Engineer: The target is an NAD(P)-binding domain-containing protein from Propioniciclava, possibly a single domain of it: MFEALSPRGDMAGKVEGVFDQVLTLAREHGTRLGILGGASSLLVSPDGPRLIDADPVPDEVRPEADLGIHKLEVLKAAGDDLDWFYLSPPADFGAWVPSTETGEYRTSDDVLLRSPDGSSQISAADLALAVLDEIEQPRHHRRRFHVAH

The starting binder is an antibody Fv: VH: DVQLQESGPSLVKPSQTLSLTCSVTGDSIFSPRISWIRKFPGNRLEYMGYVWYGGGTLYNPSLKSRISITRDTSKNQYYLDLNSVTTEDTATYYCANEFLVYWGQGTLVTVSA VL: DIVLTQSPATLSVTPGNSVSLSCRASQSESGVAHWYQQKSHESPRLLIKYASVLNSGIPSRFSGSGSGTDFTLSINSVETEDFGMYFCQQTSKNNRTFGGGTKLEIK

Here is the predicted structure of the unmutated complex.
Amino acid sequence: MFEALSPRGDMAGKVEGVFDQVLTLAREHGTRLGILGGASSLLVSPDGPRLIDADPVPDEVRPEADLGIHKLEVLKAAGDDLDWFYLSPPADFGAWVPSTETGEYRTSDDVLLRSPDGSSQISAADLALAVLDEIEQPRHHRRRFHVAH
Amino acid sequence: DVQLQESGPSLVKPSQTLSLTCSVTGDSIFSPRISWIRKFPGNRLEYMGYVWYGGGTLYNPSLKSRISITRDTSKNQYYLDLNSVTTEDTATYYCANEFLVYWGQGTLVTVSA
Amino acid sequence: DIVLTQSPATLSVTPGNSVSLSCRASQSESGVAHWYQQKSHESPRLLIKYASVLNSGIPSRFSGSGSGTDFTLSINSVETEDFGMYFCQQTSKNNRTFGGGTKLEIK
Repeated sequence: MFEALSPRGDMAGKVEGVFDQVLTLAREHGTRLGILGGASSLLVSPDGPRLIDADPVPDEVRPEADLGIHKLEVLKAAGDDLDWFYLSPPADFGAWVPSTETGEYRTSDDVLLRSPDGSSQISAADLALAVLDEIEQPRHHRRRFHVAH
Repeated sequence: DVQLQESGPSLVKPSQTLSLTCSVTGDSIFSPRISWIRKFPGNRLEYMGYVWYGGGTLYNPSLKSRISITRDTSKNQYYLDLNSVTTEDTATYYCANEFLVYWGQGTLVTVSA
Repeated sequence: DIVLTQSPATLSVTPGNSVSLSCRASQSESGVAHWYQQKSHESPRLLIKYASVLNSGIPSRFSGSGSGTDFTLSINSVETEDFGMYFCQQTSKNNRTFGGGTKLEIK
């Protein structure tokens, strides 16, 4: 089961309620849960801090960033009766980012990946590839990982 | 390469609105955000704020009551409006891309009666 | 608001020697600083992001360190093109404060 819901406008409180229902269903059925999360809880270096603390986002985006952080906290507290992974996209990910499929990506645990030019990006196609690779060959159990070009 | 260029008036009278344009050109013009920064006489830099590609903004709280940063993505132009200027707003104004890697050349704006 | 104090205000150095520039934050929030160089008649240029991450294209003689309130930019074996102004910046608060600058000049 893979969840990629985003809070928007009048849906903000409703997306949180859907997440709780998704957790309940995954436990009841013994299903591995995959979450497309956010980049805001990634560390800017091995010693931190978190990206959200080093580079605050605009007020309009803050609820989505906070929800992504909250989902990760809930998952980390969920206990051993739930198998899950949480995939953090790069910092500059969204519908507006130019899409270039390369068939390749880098992986990190908790530290934000950046290209030499300072960008942190991935195409939607290569993000989907990373999700499919994890589904087909599970490498992350009850932990967050992060991918970028 | 990406190039940024500031344009607008070099002289503005007190109490007026300072309006500047940042034009972005080059091979790849995508930027997640465009920032405005100013340098006062005496080499003091002040971060003013940014607009991100989705249209949201982040402003320096000291300017929040009188600043507006907007964009027109069809023209690859980004705009700074600073209301109710005083002589203390005399500075060189820069636009810059995300992470402040590429900066415009800067434009000097003098606020004088 | 976070205030960044840079010291010294001016640093005179003979090319080939190494220097360290100091940036001190008034509060320990986030614990990062970014570093910029500005030469005469040029726009600022990013050197270091997040206290220690070298920006692409910046010579390896530049390095950054520190956390909390104390940050350092180090230049190992200063070259003649390194003279100019250096600024630190914090981004953990929305004012994204710059320090007052350190002028690096030839001795």

How does it sit?

Analyst: Every structure and outcome here is computed rather than measured. Numbering is sequential along each chain, with HC for the binder's heavy chain and LC for its light chain.

The Fv sits mostly over target loops. HC Phe30, Trp52 and Tyr53 gather around the target's Trp96, while HC Tyr50 and Trp52 rest on its Pro58. HC Arg33 and LC Arg96 form salt bridges to target Asp55, and HC Glu98 lies close to the like charge of target Asp92. LC Val32, Tyr50 and Thr91 meet target Ala54, and LC Ser56 reaches target Pro116. This design is the first baseline.

Engineer: In the first step, is LC T91L+S92K predicted to outperform the baseline at binding?

Analyst: No, it underperforms by a wide margin and is dropped. LC Thr91 hydrogen-bonds to the backbone of target Ala54. Leucine lacks that hydroxyl and instead puts a hydrocarbon against target Asp55, which HC Glu98 now also approaches. LC Lys92 only grazes target Pro56, where serine also brushes Asp53 and Ala54. Poorer polar pairing may be the cause, but the substitutions cannot be judged separately.

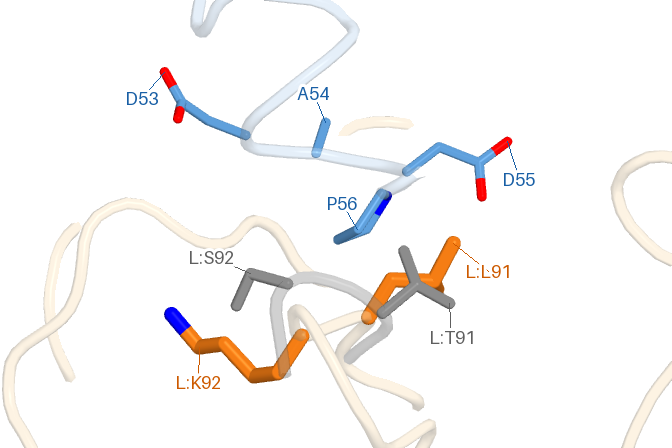
LC T91L+S92K beside target Asp53, Ala54, Asp55 and Pro56, with old side chains gray, new ones orange and target residues blue. Each close-up shows one of several predicted models, with close polar atoms joined by dashes; some don't hold up in repeat predictions, and the text doesn't count them.

Engineer: After LC Y50L, does predicted binding go down?

Analyst: Yes, steeply, so the baseline stays. LC Tyr50, in CDR-L2, lies against target Val44, Ala54 and Arg114 and hydrogen-bonds to the arginine. Leucine has neither the flat ring nor the hydroxyl. The variant cannot be placed reliably, so its contacts are unknown.

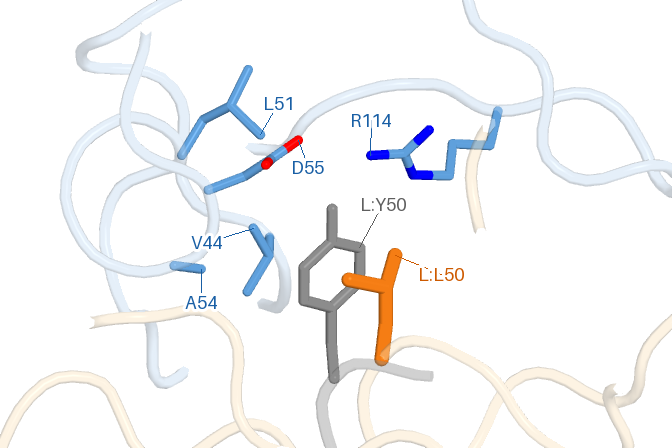
LC Y50L with target Val44, Leu51, Ala54, Asp55 and Arg114.

Engineer: Is HC F30Y expected to hold onto the target as well as before?

Analyst: Yes, about as well, which leaves the baseline unchanged. In CDR-H1, phenylalanine covers target Trp96, Val97 and Pro98, and tyrosine keeps Trp96 and Pro98. Elsewhere, LC Ser30 gains packing and a hydrogen bond at target Asp53, with no net benefit.

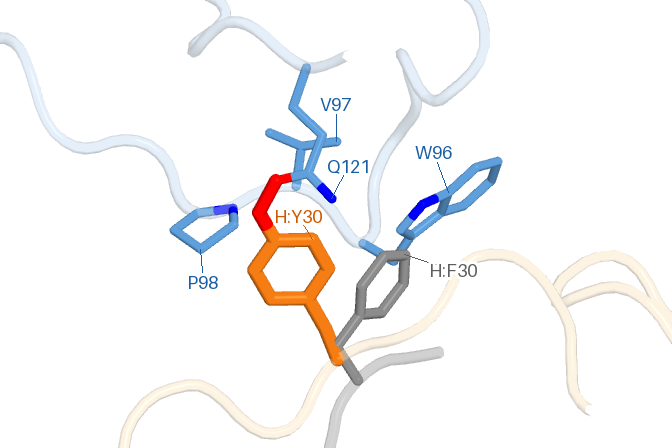
HC F30Y with target Trp96, Val97, Pro98 and Gln121.

Engineer: Does LC S30G beat the baseline in predicted binding?

Analyst: No, it does worse and is set aside. Serine and glycine both just skim target Pro49, so the contacts do not explain it. Glycine's extra backbone freedom might loosen CDR-L1.

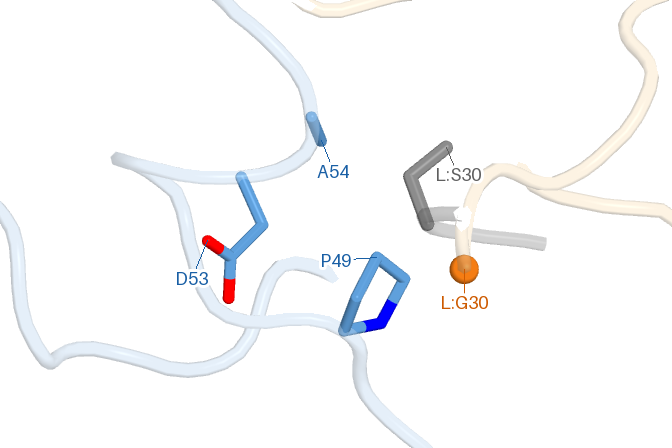
LC S30G near target Pro49, Asp53 and Ala54.

Engineer: With HC Y50I + LC Y50G, does modelled binding fall?

Analyst: Yes, sharply, and neither is kept. In the baseline, HC Tyr50 hydrogen-bonds to the backbone of target Pro56 and rests on Pro58, while LC Tyr50 spans target Val44, Ala54 and Arg114. Both rings and their hydroxyls are removed, and no trustworthy pose emerges. The HC substitution's share of the loss is unknown.

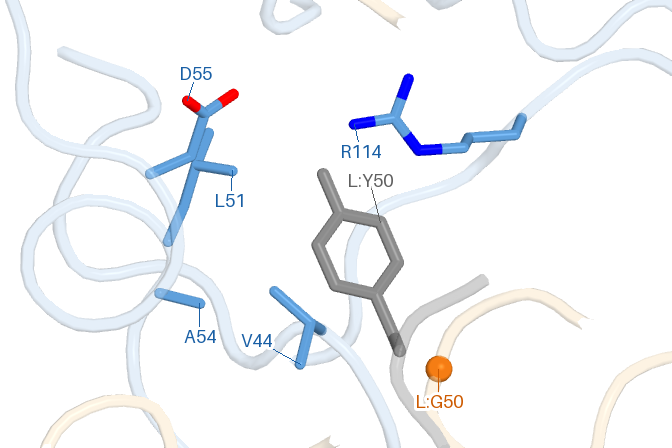
LC Y50G, with the variant laid onto the earlier design's pose, near target Val44, Ala54, Asp55 and Arg114.

Engineer: Does LC S30N keep its predicted hold on the target?

Analyst: Yes, about equally, so the baseline stands. Asparagine brushes target Asp53 as well as Pro49, too lightly to suggest a useful interaction. HC Trp52 loses its packing on target Trp96 without evident cost.

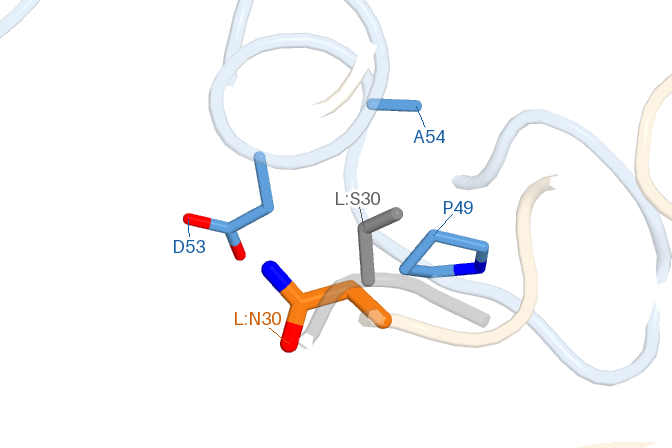
LC S30N near target Pro49, Asp53 and Ala54.

Engineer: Is LC S30I computed to outperform the baseline?

Analyst: No, they perform alike, and serine stays. Isoleucine gives up the faint touch on target Pro49 and finds no lasting partner. Since polar and hydrophobic replacements both pass, glycine's trouble more likely concerns the loop's shape than a lost contact.

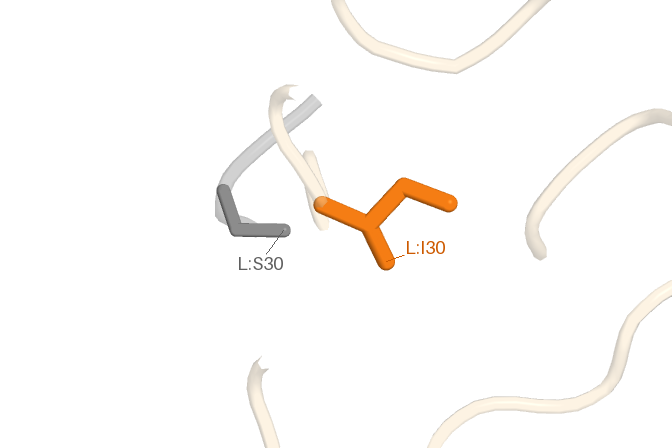
LC S30I, with the old binder laid onto the new pose and no target residue close enough to draw.

Engineer: Does LC S56I lower the predicted binding?

Analyst: No, it stays level, and the baseline is retained. LC Ser56, in CDR-L2, packs against target Pro116 and hydrogen-bonds to its backbone. Isoleucine keeps only the packing. Either those bonds contribute little, or a larger nonpolar surface against proline makes up for them.

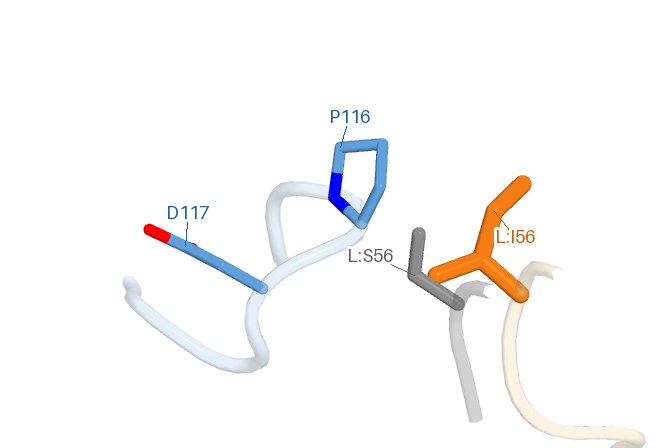
LC S56I beside target Pro116 and Asp117.

Engineer: In the next step, is HC G56L expected to hold on as well as before?

Analyst: Yes, and even better, so it becomes the baseline. HC Gly56, in CDR-H2, hardly reaches target Pro58 and Glu60, whereas leucine packs against both. It plausibly fills open space beside the proline ring and the hydrocarbon part of the glutamate. Elsewhere, LC Ser30 settles against target Asp53, and HC Trp52 leaves target Trp96.

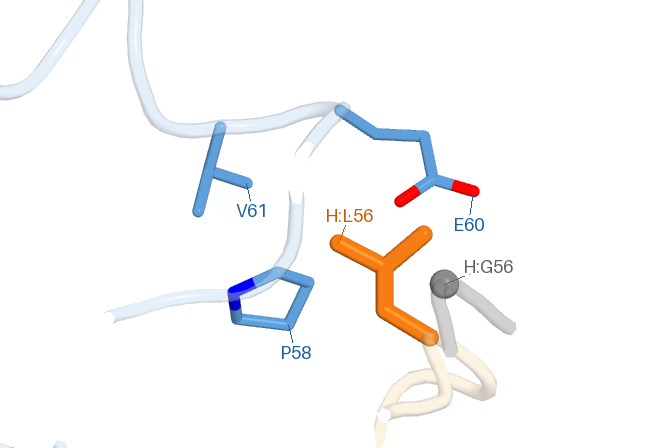
HC G56L with target Pro58, Glu60 and Val61.

Engineer: Does adding LC Y50K outperform this baseline in predicted binding?

Analyst: No, it falls far short and is discarded. LC Tyr50 still covers target Val44 and Ala54 and bonds to Arg114. The lysine variant has no dependable pose, but a flexible positive side chain seems a poor fit for a nonpolar patch beside an arginine.

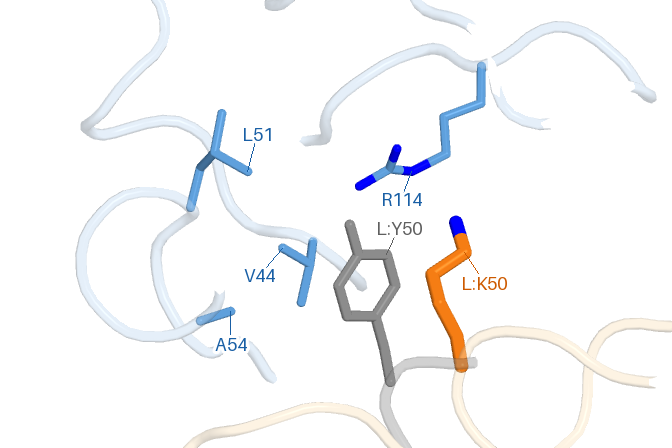
LC Y50K with target Val44, Leu51, Ala54 and Arg114.

Engineer: With LC Y50L on this baseline, does computed binding go down?

Analyst: Yes, heavily, so tyrosine stays. Leucine reaches target Val44 but loses the packing on Ala54 and the hydrogen bond to Arg114. HC Glu98 also loses a salt bridge that it makes to Arg114 in this baseline, while HC Phe99 gains contact with target Gly118. Hydrophobicity alone appears insufficient here.

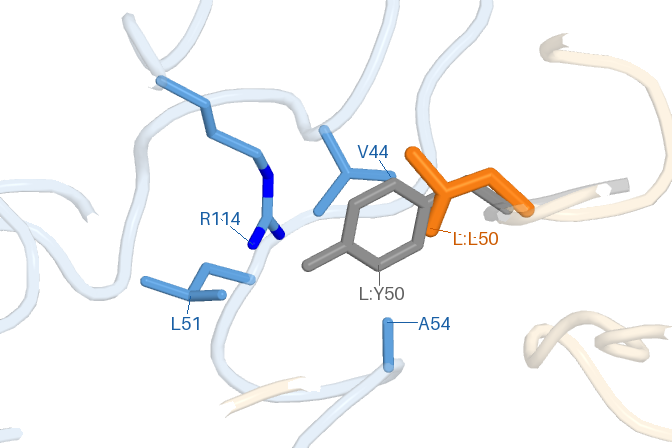
LC Y50L with target Val44, Leu51, Ala54 and Arg114.

Engineer: Is HC P32N+F99Y predicted to hold on as well as the baseline?

Analyst: Yes, better still, and both are carried forward. In CDR-H1, HC Asn32 keeps proline's contact with target Asp92 and adds Trp96. In CDR-H3, HC Phe99 has no stable contact in the current baseline, but tyrosine packs on target Arg114 and hydrogen-bonds to both Asp55 and Arg114. A hydroxyl can donate and accept hydrogen bonds, which suits these opposite charges. LC Ser30 slips off target Asp53. Neither substitution appears alone, so the gain belongs to the pair.

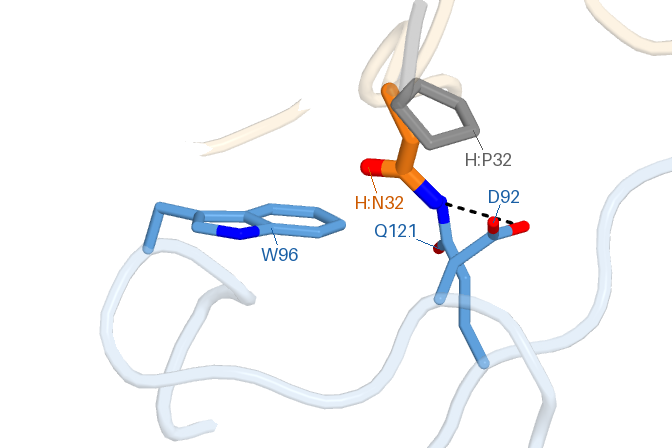
HC P32N with target Asp92, Trp96 and Gln121.

Engineer: Does HC F30T outperform the new baseline in modelled binding?

Analyst: No, they come out alike, and phenylalanine stays. Threonine loses the ring's packing on target Trp96 and Pro98 but keeps a hydrogen bond from its own backbone to target Gln121. HC Tyr50 loses contact with target Pro58, and LC Ser30 regains target Asp53. The ring seems dispensable despite its contacts.

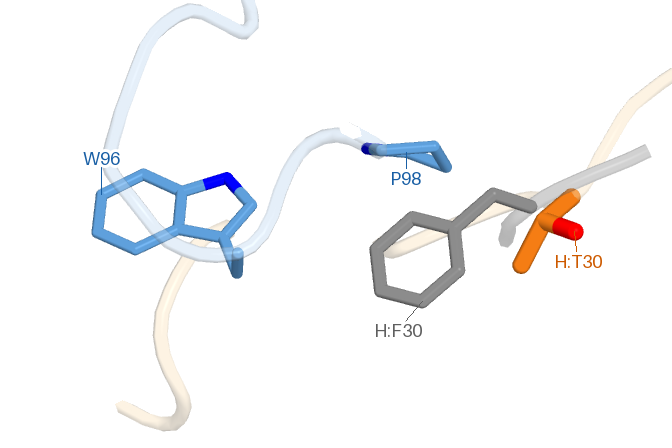
HC F30T beside target Trp96 and Pro98.

Engineer: Does predicted binding drop with LC S30N on this baseline?

Analyst: No, it stays level and is not adopted. Serine and asparagine both only graze target Pro49 and Asp53, as fits a position on the rim of the interface.

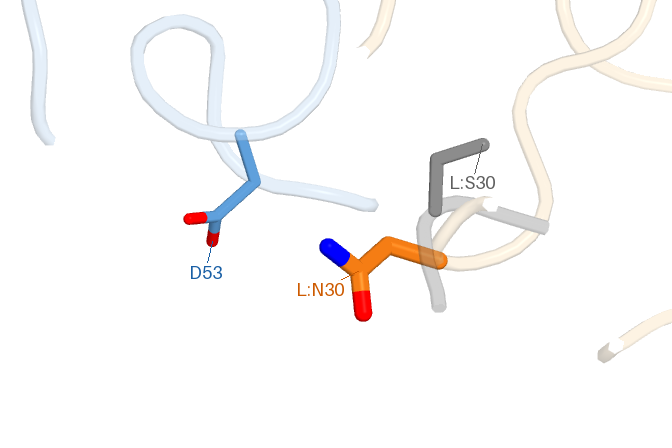
LC S30N near target Asp53.

Engineer: Is HC G54D + LC S92T expected to hold on as well as before?

Analyst: No, far less well, so both are dropped. HC Gly54 lightly touches target Trp96, and aspartate makes no steady contact. LC Thr92 brushes only target Pro56, losing serine's slight contact with Asp53 and Ala54. LC Arg96 loses a hydrogen bond to the backbone of target Pro56, although HC Tyr99 gains one to target Asp92 and packs on Gly118. Replacing glycine could strain CDR-H2, or the added negative charge could disfavor this acidic site, but neither substitution is isolated.

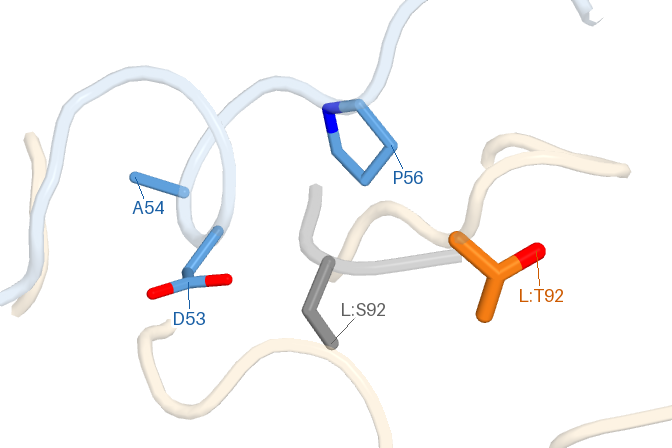
LC S92T beside target Asp53, Ala54 and Pro56.

Engineer: Which design comes out best overall?

Analyst: The one carrying HC P32N+G56L+F99Y. It is predicted to bind far better than the start, with moderate confidence in the modelled interface. Its sequence is: VH: DVQLQESGPSLVKPSQTLSLTCSVTGDSIFSNRISWIRKFPGNRLEYMGYVWYGGLTLYNPSLKSRISITRDTSKNQYYLDLNSVTTEDTATYYCANEYLVYWGQGTLVTVSA VL: DIVLTQSPATLSVTPGNSVSLSCRASQSESGVAHWYQQKSHESPRLLIKYASVLNSGIPSRFSGSGSGTDFTLSINSVETEDFGMYFCQQTSKNNRTFGGGTKLEIK

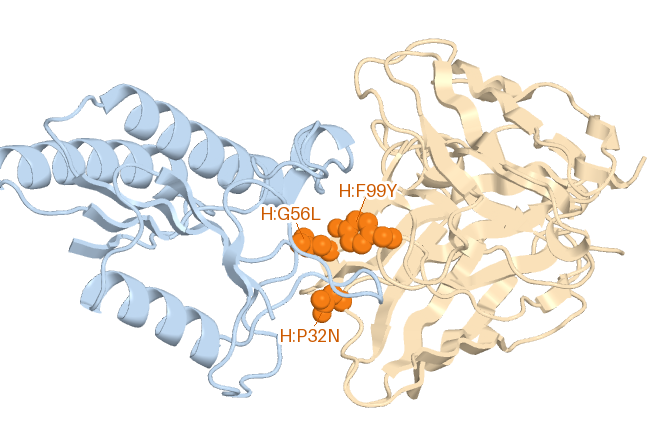
The whole final complex, with the target pale blue, the binder pale orange and side chains that differ from the start as orange spheres.

Engineer: What does this target want from a binder?

Analyst: The predictions favor tyrosine at LC position 50, with its ring over target Val44 and Ala54 and a hydrogen bond to Arg114. They favor leucine over glycine at HC position 56, which in the final design packs on the helical target residues Glu60 and Val61. They also favor HC Asn32 and Tyr99 together, the first against target Asp92 and Trp96, the second linking target Asp55 and Arg114.

HC Arg33 and LC Arg96 supply positive charge to target Asp55, and HC Trp52 and Tyr53 supply aromatic surface to target Pro58 and Trp96, though no step varies them. HC Tyr50 and Gly54 and LC Thr91 and Ser92 are safest left alone, with the caveat that each changes only within a losing pair.

HC position 30 and LC positions 30 and 56 tolerate some variety without predicted gain. The predictions argue against glycine at LC position 30 and, most clearly, against trading LC Tyr50 for leucine or lysine.